The target was a Bacteroidota membrane protein containing an HD superfamily hydrolase domain, an ortholog of YqfF; the sequence used may represent just one domain. Its site was largely helical, with loops along one edge, and mixed hydrophobic side chains with charged ones.

Target sequence: MYHDIGKLGSPIFFTENQNNGLNPHEKMPYDESAQIVIHHIESGIKMAQKEKLPRQIIDFIATHQGTMQTKYFYNSFINQNPDEDVDISMFSYPGPTPFTKETAVLMMADSVEAASRSLKSYTDDEIDRLVENIINSQIAEDQFIEAPITFKEISQVKDIFKQKLKNIYHARIEYPELKKKKK

Starting binder, a minibinder of 64 residues: SEKEKKIKLADEMFKYLKKYGSSAQFDAIFYAFVLLDDDLDDDEKKKVEKLYRKYLKKFREKNQ

Predicted complex (target, then binder):
């Protein structure tokens, strides 16, 4: 039932990779790349509906990118085509935006995790800025206006993700895995 | 009741995430129910925590 989804490395949750779901060596036009990433969400919804997954699972798939833009592809397209009149909706996820606390927190977690994978070294300040920038951008784009989540709750989520990333990064740098050379 | 439905939802979410999810999604769902849900009492939040630990352990074993 989920084996096609598994073949794509859980694409329902990974089609929104901010380094794009595409190999950097691909020479595909940026508008086509954006459409592929956006279409993967629609395909995931249809697949989940066909398999009759619980509605709450379908809600997570549908909302985890909200109506955010595929900014990497949009900006790259504009830079290559500065004189073209571009319909920004071509580079925007179809929504809906999150409408429960759970879908809102999932959107934040996915975006923070995806962004964190593109950074090679983290100071505490870089981690703080990454979490703040990602989530504040989502707030600025009105991604949480339909969700029953408060600014206090969003601040709590930010603090949790900051601490989680710091613990992961510090464990890798300051406390490497114990070697199994004893015995 | 509405609280029983929320615990059942958490169970179904963790089952799905065990198969297709990521560690960050496990944490997101856990914190959404435990930290942010005003309707669940402490005993009910402990039930969600037990589900989280159970499925996260299975997730780590499968994805090792």
């Amino acid at each position: 039932m989920y084996h096609d989804i598994g073949k794509l490395g859980s694409p329902i949750f990974f089609t929104e990779n901010q380094n794009n779901g595409l190999n950097p060596h691909e020479k595909m036009p940026y508008d086509e790349s954006a459409q592929i990433v956006i279409h993967h969400i629609e395909s995931g919804i249809k697949m989940a509906q066909k398999e009759k997954l619980p509605r709450q699972i379908i809600d997570f798939i549908a909302t985890h990118q909200g109506t955010m833009q595929t900014k990497y592809f949009y900006n790259s397209f504009i830079n290559q085509n500065p004189d073209e009149d571009v319909d920004i909706s071509m580079f925007s996820y179809p929504g809906p935006t999150p409408f429960t606390k759970e879908t809102a927190v999932l959107m934040m977690a996915d975006s923070v995790e995806a962004a964190s994978r593109s950074l090679k070294s983290y100071t505490d300040d870089e981690i703080d800025r990454l979490v703040e920038n990602i989530i504040n951008s989502q707030i600025a784009e009105d991604q949480f206006i339909e969700a029953p989540i408060t600014f206090k709750e969003i601040s709590q989520v930010k603090d949790i993700f900051k601490q989680k990333l710091k613990n992961i990064y510090h464990a890798r740098i300051e406390y490497p895995e114990l070697k199994k050379k004893k015995k | 009741s509405e609280k029983e439905k929320k615990i059942k939802l958490a169970d179904e979410m963790f089952k799905y995430l065990k198969k297709y999810g990521s560690s960050a999604q496990f944490d997101a769902i856990f914190y959404a129910f435990v930290l942010l849900d005003d309707d669940l009492d402490d005993d009910e939040k402990k039930k969600v925590e037990k589900l989280y630990r159970k499925y996260l352990k299975k997730f780590r074993e499968k994805n090792q």

All structures here were predicted, and every binding outcome was computed from them rather than measured.

The binder met the target with two helices. The first lay along target Pro54, Gln56, Ile57 and Phe60, while the second crossed Glu102, Val105 and Leu106 and reached target Ile160 and Lys164. Each trial made one edit to the running best, initially the starting binder.

The first trial, Ala32Asn, changed a small residue in the binder's second helix that rested against target Glu102 and Val105. The variant was predicted to bind about as tightly as the running best, and was not kept. Asn32 touched target Lys101 and Glu102, leaving Val105 as the binder shifted. A modest polar side chain could apparently be accommodated by turning toward charged neighbors.

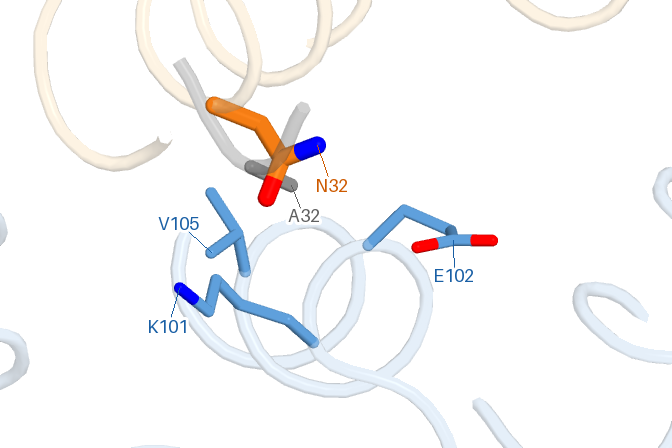
Ala32Asn is shown near target Lys101, Glu102 and Val105, with the old side chain gray, the new one orange and target residues blue. Here and below, any dashes link polar atoms that lie close in one sampled model; the text goes by what most predictions agree on, which may be fewer bonds.

Ala32Gln put a longer amide in place of the same alanine, beside target Glu102 and Val105. Relative to the running best, predicted affinity fell, and the edit was dropped. The variant could not be placed reliably on the target. Since asparagine had been tolerated, glutamine's extra length was a likelier problem than its polarity.

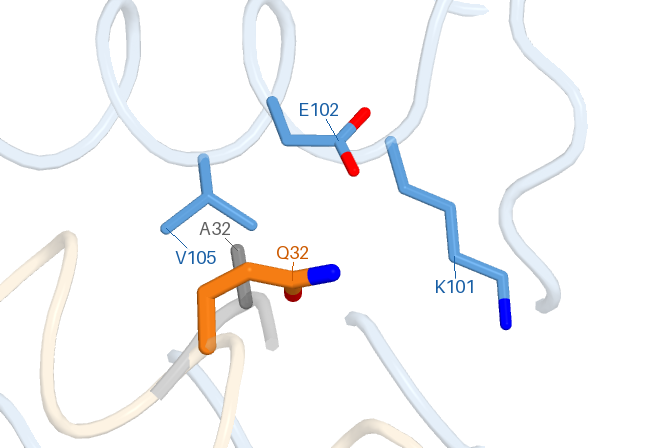
Ala32Gln is shown with target Lys101, Glu102 and Val105.

Tyr16Phe removed the hydroxyl from a first-helix ring that lay against target Phe13 and Ile57. In this variant, modelled recognition of the target roughly equalled that of the running best, so tyrosine stayed. Phe16 kept both partners and added target Leu53 and Ile61. The hydroxyl seemed dispensable in these hydrophobic surroundings, though the added contacts brought no clear benefit.

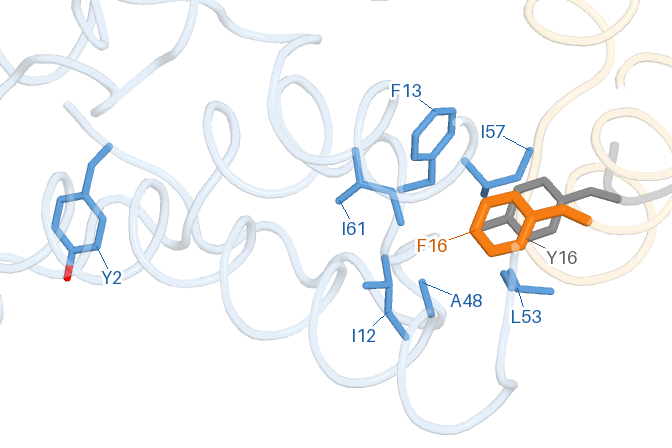
Tyr16Phe is shown with target residues including Phe13, Leu53, Ile57 and Ile61.

Tyr31Leu replaced a second-helix aromatic residue that leaned on target Ile160. Following the edit, the complex was predicted to be far more stable, and this variant became the running best. Leu31 nestled against target Val105, Ile160 and Phe161. The binder also shifted, bringing its Gln25 onto target Phe60 and moving its Met13 from Phe60 to Gln56. A compact, branched hydrocarbon probably fitted this hydrophobic patch better than a long ring with a polar tip.

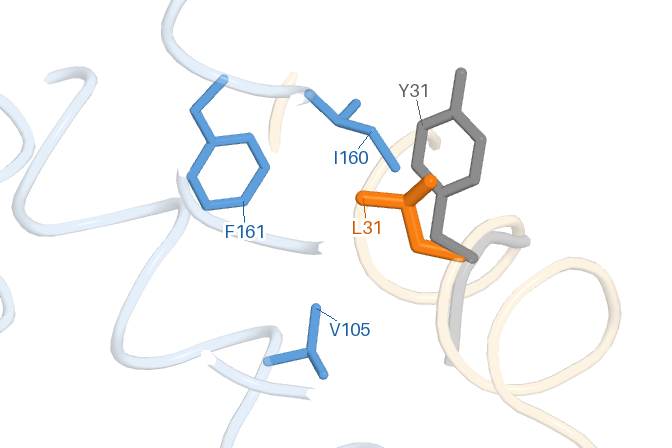
Tyr31Leu is shown with target Val105, Ile160 and Phe161.

Leu9Lys introduced a positive charge in the first helix, where leucine had touched target Gln56. The model suggested that the edit enhanced recognition, and it was carried forward alongside Leu31. Lys9 remained against Gln56 and formed a salt bridge with target Glu102. Lysine plausibly suited this polar spot because its hydrocarbon stem could preserve contact while its amino group reached an acid.

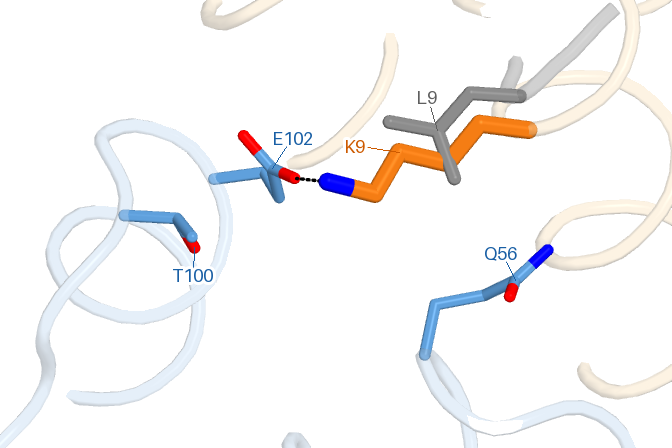
Leu9Lys is shown with target Gln56, Thr100 and Glu102.

Leu31Tyr restored the original ring in place of the leucine lying among target Val105, Ile160 and Phe161. In the calculations, this appeared to compromise binding, so leucine was retained. Tyr31 touched Ile160 and Phe161 but missed Val105, and the binder shifted, its Asp27 losing side-chain packing against target Lys164. The preference for leucine thus held with Lys9 present, supporting the idea that shape mattered here.

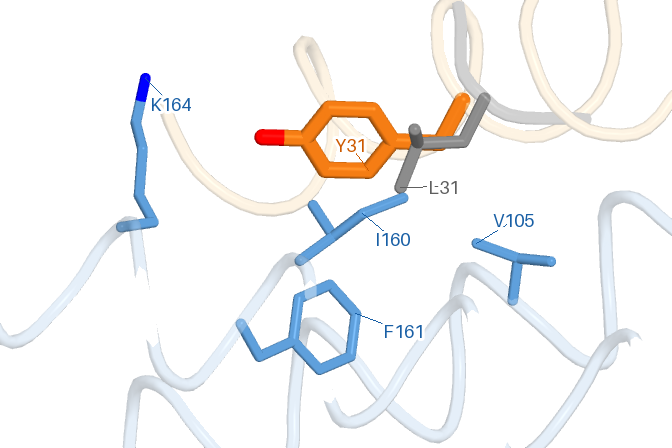
Leu31Tyr is shown with target Val105, Ile160, Phe161 and Lys164.

Leu17Ala shortened a first-helix residue that only grazed target Phe60. The variant was expected to bind less tightly than the running best, and was set aside. Ala17 made no lasting target contact, and two other binder residues lost packing: Gln25 against target Asp110, and Ile29 against target Leu106. Leucine may have braced the binder's helices, which would explain how a residue with so little direct contact could matter.

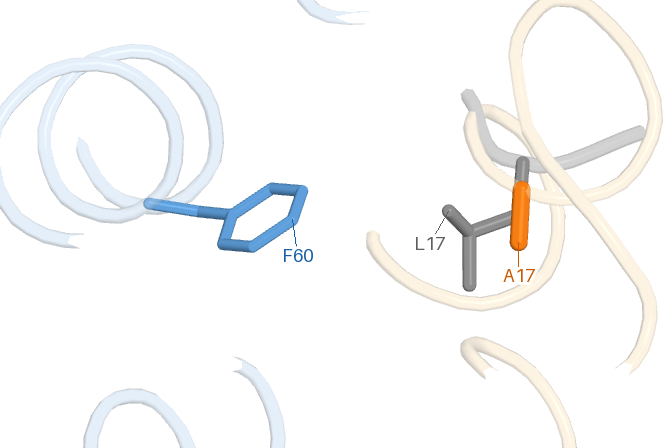
Leu17Ala is shown with target Phe60.

Ala28Gln enlarged a second-helix residue that sat against target Val105 and Leu106. Computed affinity dropped far below that of the running best, and alanine was kept. No dependable bound arrangement emerged for the variant. A methyl group lets a helix approach a hydrophobic surface closely, so glutamine probably brought too much bulk, an unsatisfied polar group, or both.

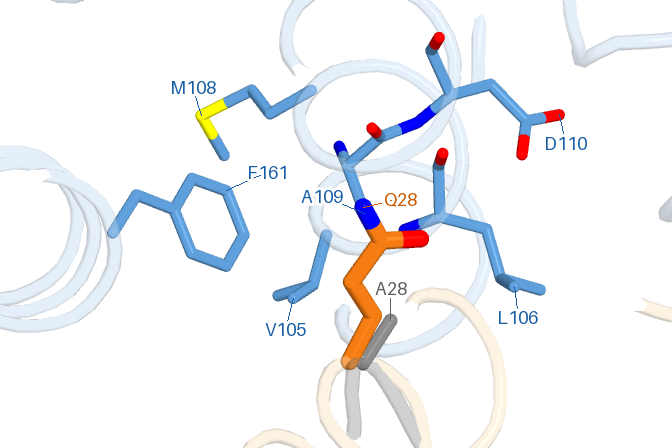
Ala28Gln is overlaid on the earlier design's pose, with target residues including Val105, Leu106 and Ala109.

Ser22Thr added a methyl group in the loop between the two interface helices. Ser22 had hydrogen-bonded to target Glu113 in the starting design, but had no persistent target contact in the running best. Predicted recognition was essentially the same in the variant, which was not adopted. Thr22 likewise found no steady partner, so the target presumably had little means of distinguishing the two.

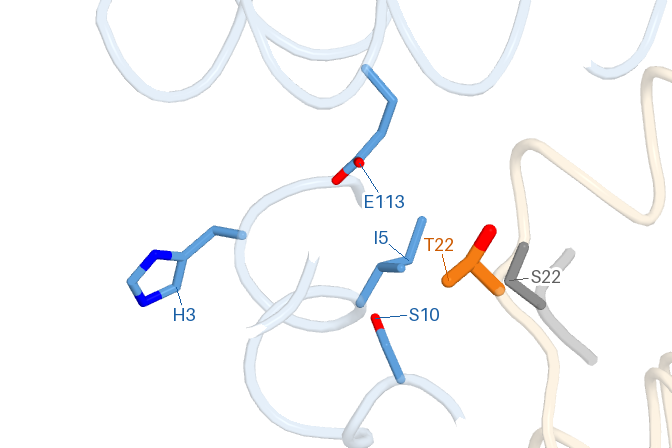
Ser22Thr is shown with target His3, Ile5, Ser10 and Glu113.

Leu36Ala trimmed the end of the second helix, where leucine contacted target Glu153 and Gln156 and made a backbone hydrogen bond with target Lys101. The resulting complex was modelled as much less stable, and the edit was discarded. Ala36 held no steady contact, even through the backbone, and the binder shifted. The leucine side chain had probably anchored this end of the helix and positioned it for the hydrogen bond.

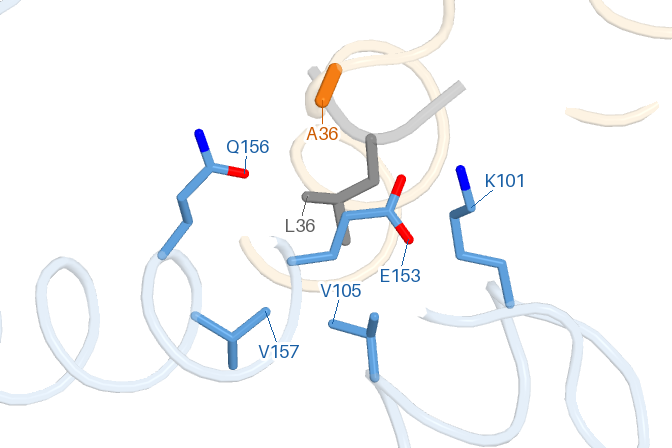
Leu36Ala is shown with target residues including Lys101, Glu153 and Gln156.

Leu36Ile exchanged that leucine, with its contacts to target Lys101, Glu153 and Gln156, for its isomer. The model indicated that this greatly hindered recognition, and Leu36 again remained. Ile36 touched all three target residues, but the backbone hydrogen bond was absent. Isoleucine branches closer to the backbone, which may have disturbed the local geometry. Both replacements lost this bond, suggesting that hydrophobic bulk alone was insufficient.

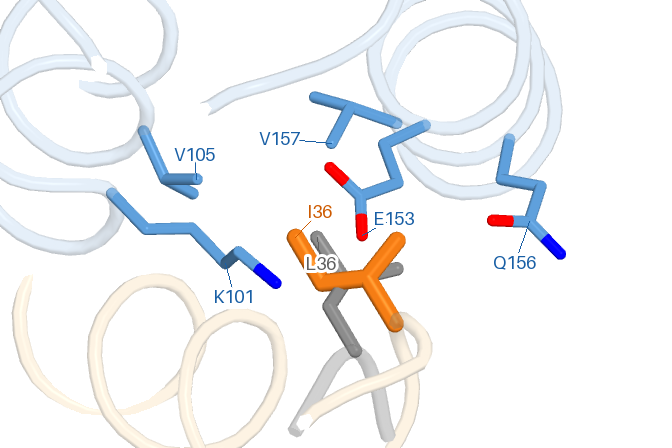
Leu36Ile is shown with target residues including Lys101, Glu153 and Gln156.

Tyr16Lys substituted a flexible, charged chain for the ring, which by then rested on target Ile57 and Phe60. The edit appeared to weaken predicted binding severely, and was not carried forward. Lys16 touched only target Pro54, and the binder moved, losing the hydrogen bond from its Glu12 to target Gln56. Given that phenylalanine had been tolerated, this position probably needed a broad nonpolar surface.

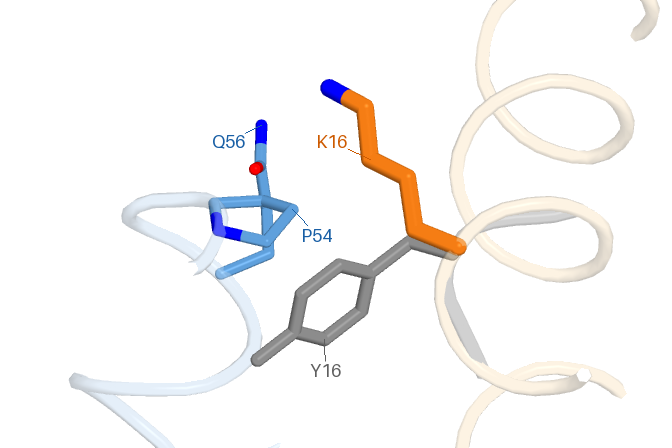
Tyr16Lys is shown with target Pro54 and Gln56, the old binder superimposed on the new pose.

Met13Trp placed a large ring system in the first helix, where methionine touched target Gln56 and Glu102. The variant was predicted to bind more tightly, and became the running best, joining Trp13 to Lys9 and Leu31. Trp13 hydrogen-bonded to Gln56 and contacted target Ile57, Phe60, Glu102, Thr103 and Leu106, likely filling space that methionine had left open. Binder Lys9 meanwhile gave up its salt bridge with Glu102 and gained a backbone hydrogen bond with Gln56.

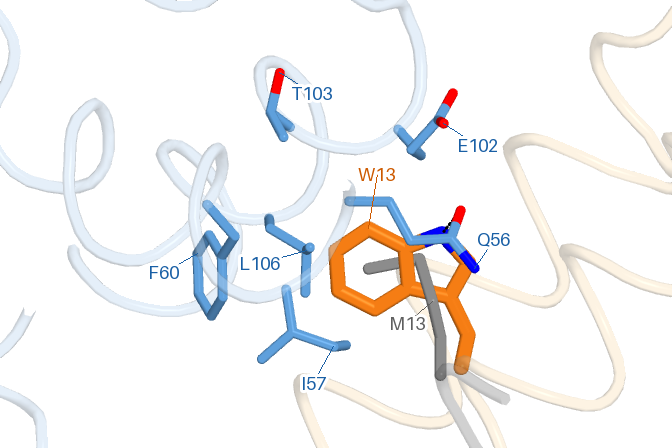
Met13Trp is shown with target Gln56, Ile57, Phe60, Glu102, Thr103 and Leu106.

Tyr20Trp enlarged a ring at the end of the first helix that lay against target Pro11 and Phe13. Modelled affinity was neither clearly raised nor lowered, and tyrosine was kept. Trp20 merely brushed target Gly9. That the old contacts could go at no evident cost suggested that this loop edge contributed little.

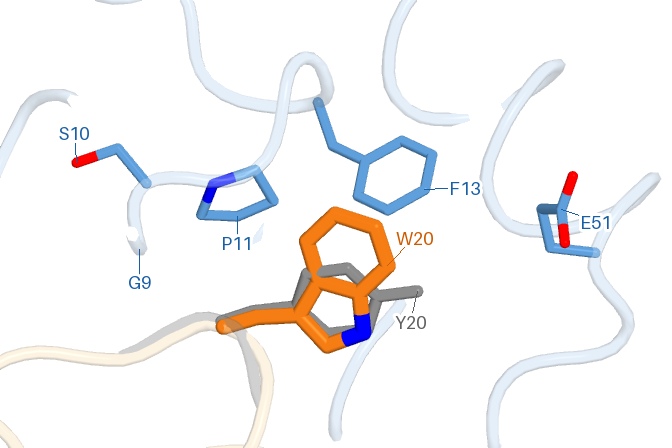
Tyr20Trp is shown with target residues including Gly9, Pro11 and Phe13.

Trp13Phe reduced the ring that spanned target Gln56, Ile57, Phe60, Glu102, Thr103 and Leu106. In this variant, computed recognition was about level with the running best, which kept its tryptophan. Binder Phe13 lost the hydrogen bond to Gln56 and the contacts with Phe60 and Thr103, while a shift brought binder Tyr16 onto target Phe60. Aromatic bulk therefore seemed to matter more than tryptophan's hydrogen bond, perhaps with help from the neighboring ring.

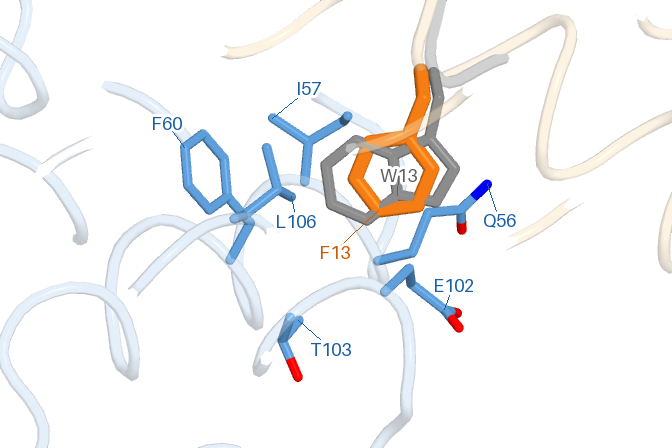
Trp13Phe is shown with target Gln56, Ile57, Phe60, Glu102, Thr103 and Leu106.

Asp27Glu lengthened a second-helix acid that formed a salt bridge with target Lys164. After the edit, the complex was predicted to be about equally stable, and aspartate remained. Glu27 preserved the bridge and also lay against the lysine's side chain. A flexible lysine could presumably meet an acid of either length.

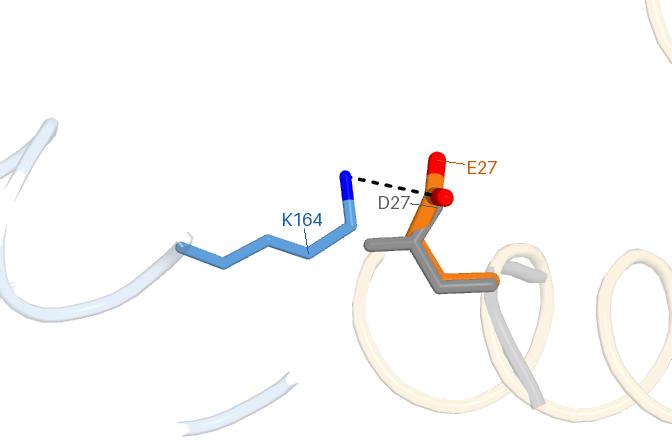
Asp27Glu is shown with target Lys164.

Ile29Leu moved the branch point of a second-helix residue in contact with target Glu102 and Leu106. The model suggested that the edit impaired recognition, so isoleucine was retained. Leu29 kept Leu106 but lost Glu102, and binder Leu35 parted from target Ile160. Isoleucine's shape apparently seated the helix better here, the reverse of the preference at binder position 36.

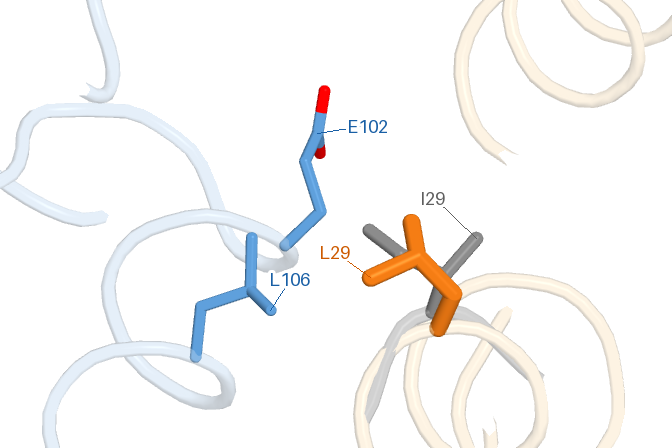
Ile29Leu is shown with target Glu102 and Leu106.

The best design overall carried Leu9Lys, Met13Trp and Tyr31Leu. It was predicted to bind far better than the starting binder, with a confidently modelled interface.

Final binder: SEKEKKIKKADEWFKYLKKYGSSAQFDAIFLAFVLLDDDLDDDEKKKVEKLYRKYLKKFREKNQ

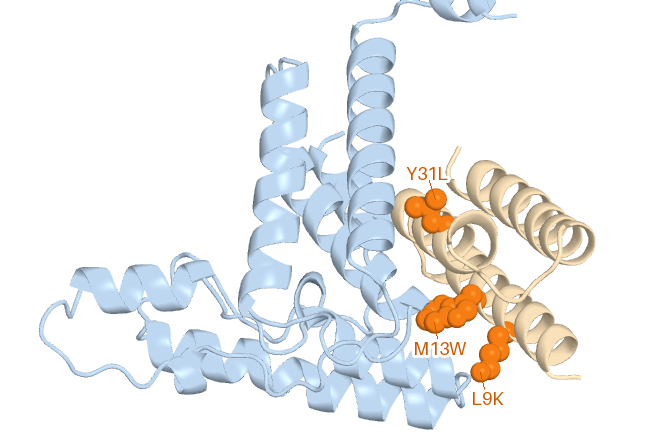
The whole final complex is shown with the target pale blue, the binder pale orange and the side chains that differ from the start as orange spheres.

Taken together, the predictions favored a closely fitted hydrophobic center with polar edges. On the binder's first helix, they favored tryptophan or phenylalanine at position 13, between target Ile57 and Leu106, and tyrosine or phenylalanine at 16, against Ile57. Leucine was preferred to alanine at 17, and lysine to leucine at 9, beside target Gln56.

On the second helix, the predictions favored alanine at 28 against target Val105 and Leu106, isoleucine at 29, leucine at 31 against Val105, Ile160 and Phe161, and leucine at 36 with its backbone bond to target Lys101. Position 32 accepted alanine or asparagine, either acid served at 27 opposite target Lys164, and positions 20 and 22 tolerated the similar residues tried. The changes predicted to cost binding were glutamine at 28 or 32, lysine at 16, tyrosine at 31, shortening Leu17 or Leu36, and swapping leucine and isoleucine at 29 or 36.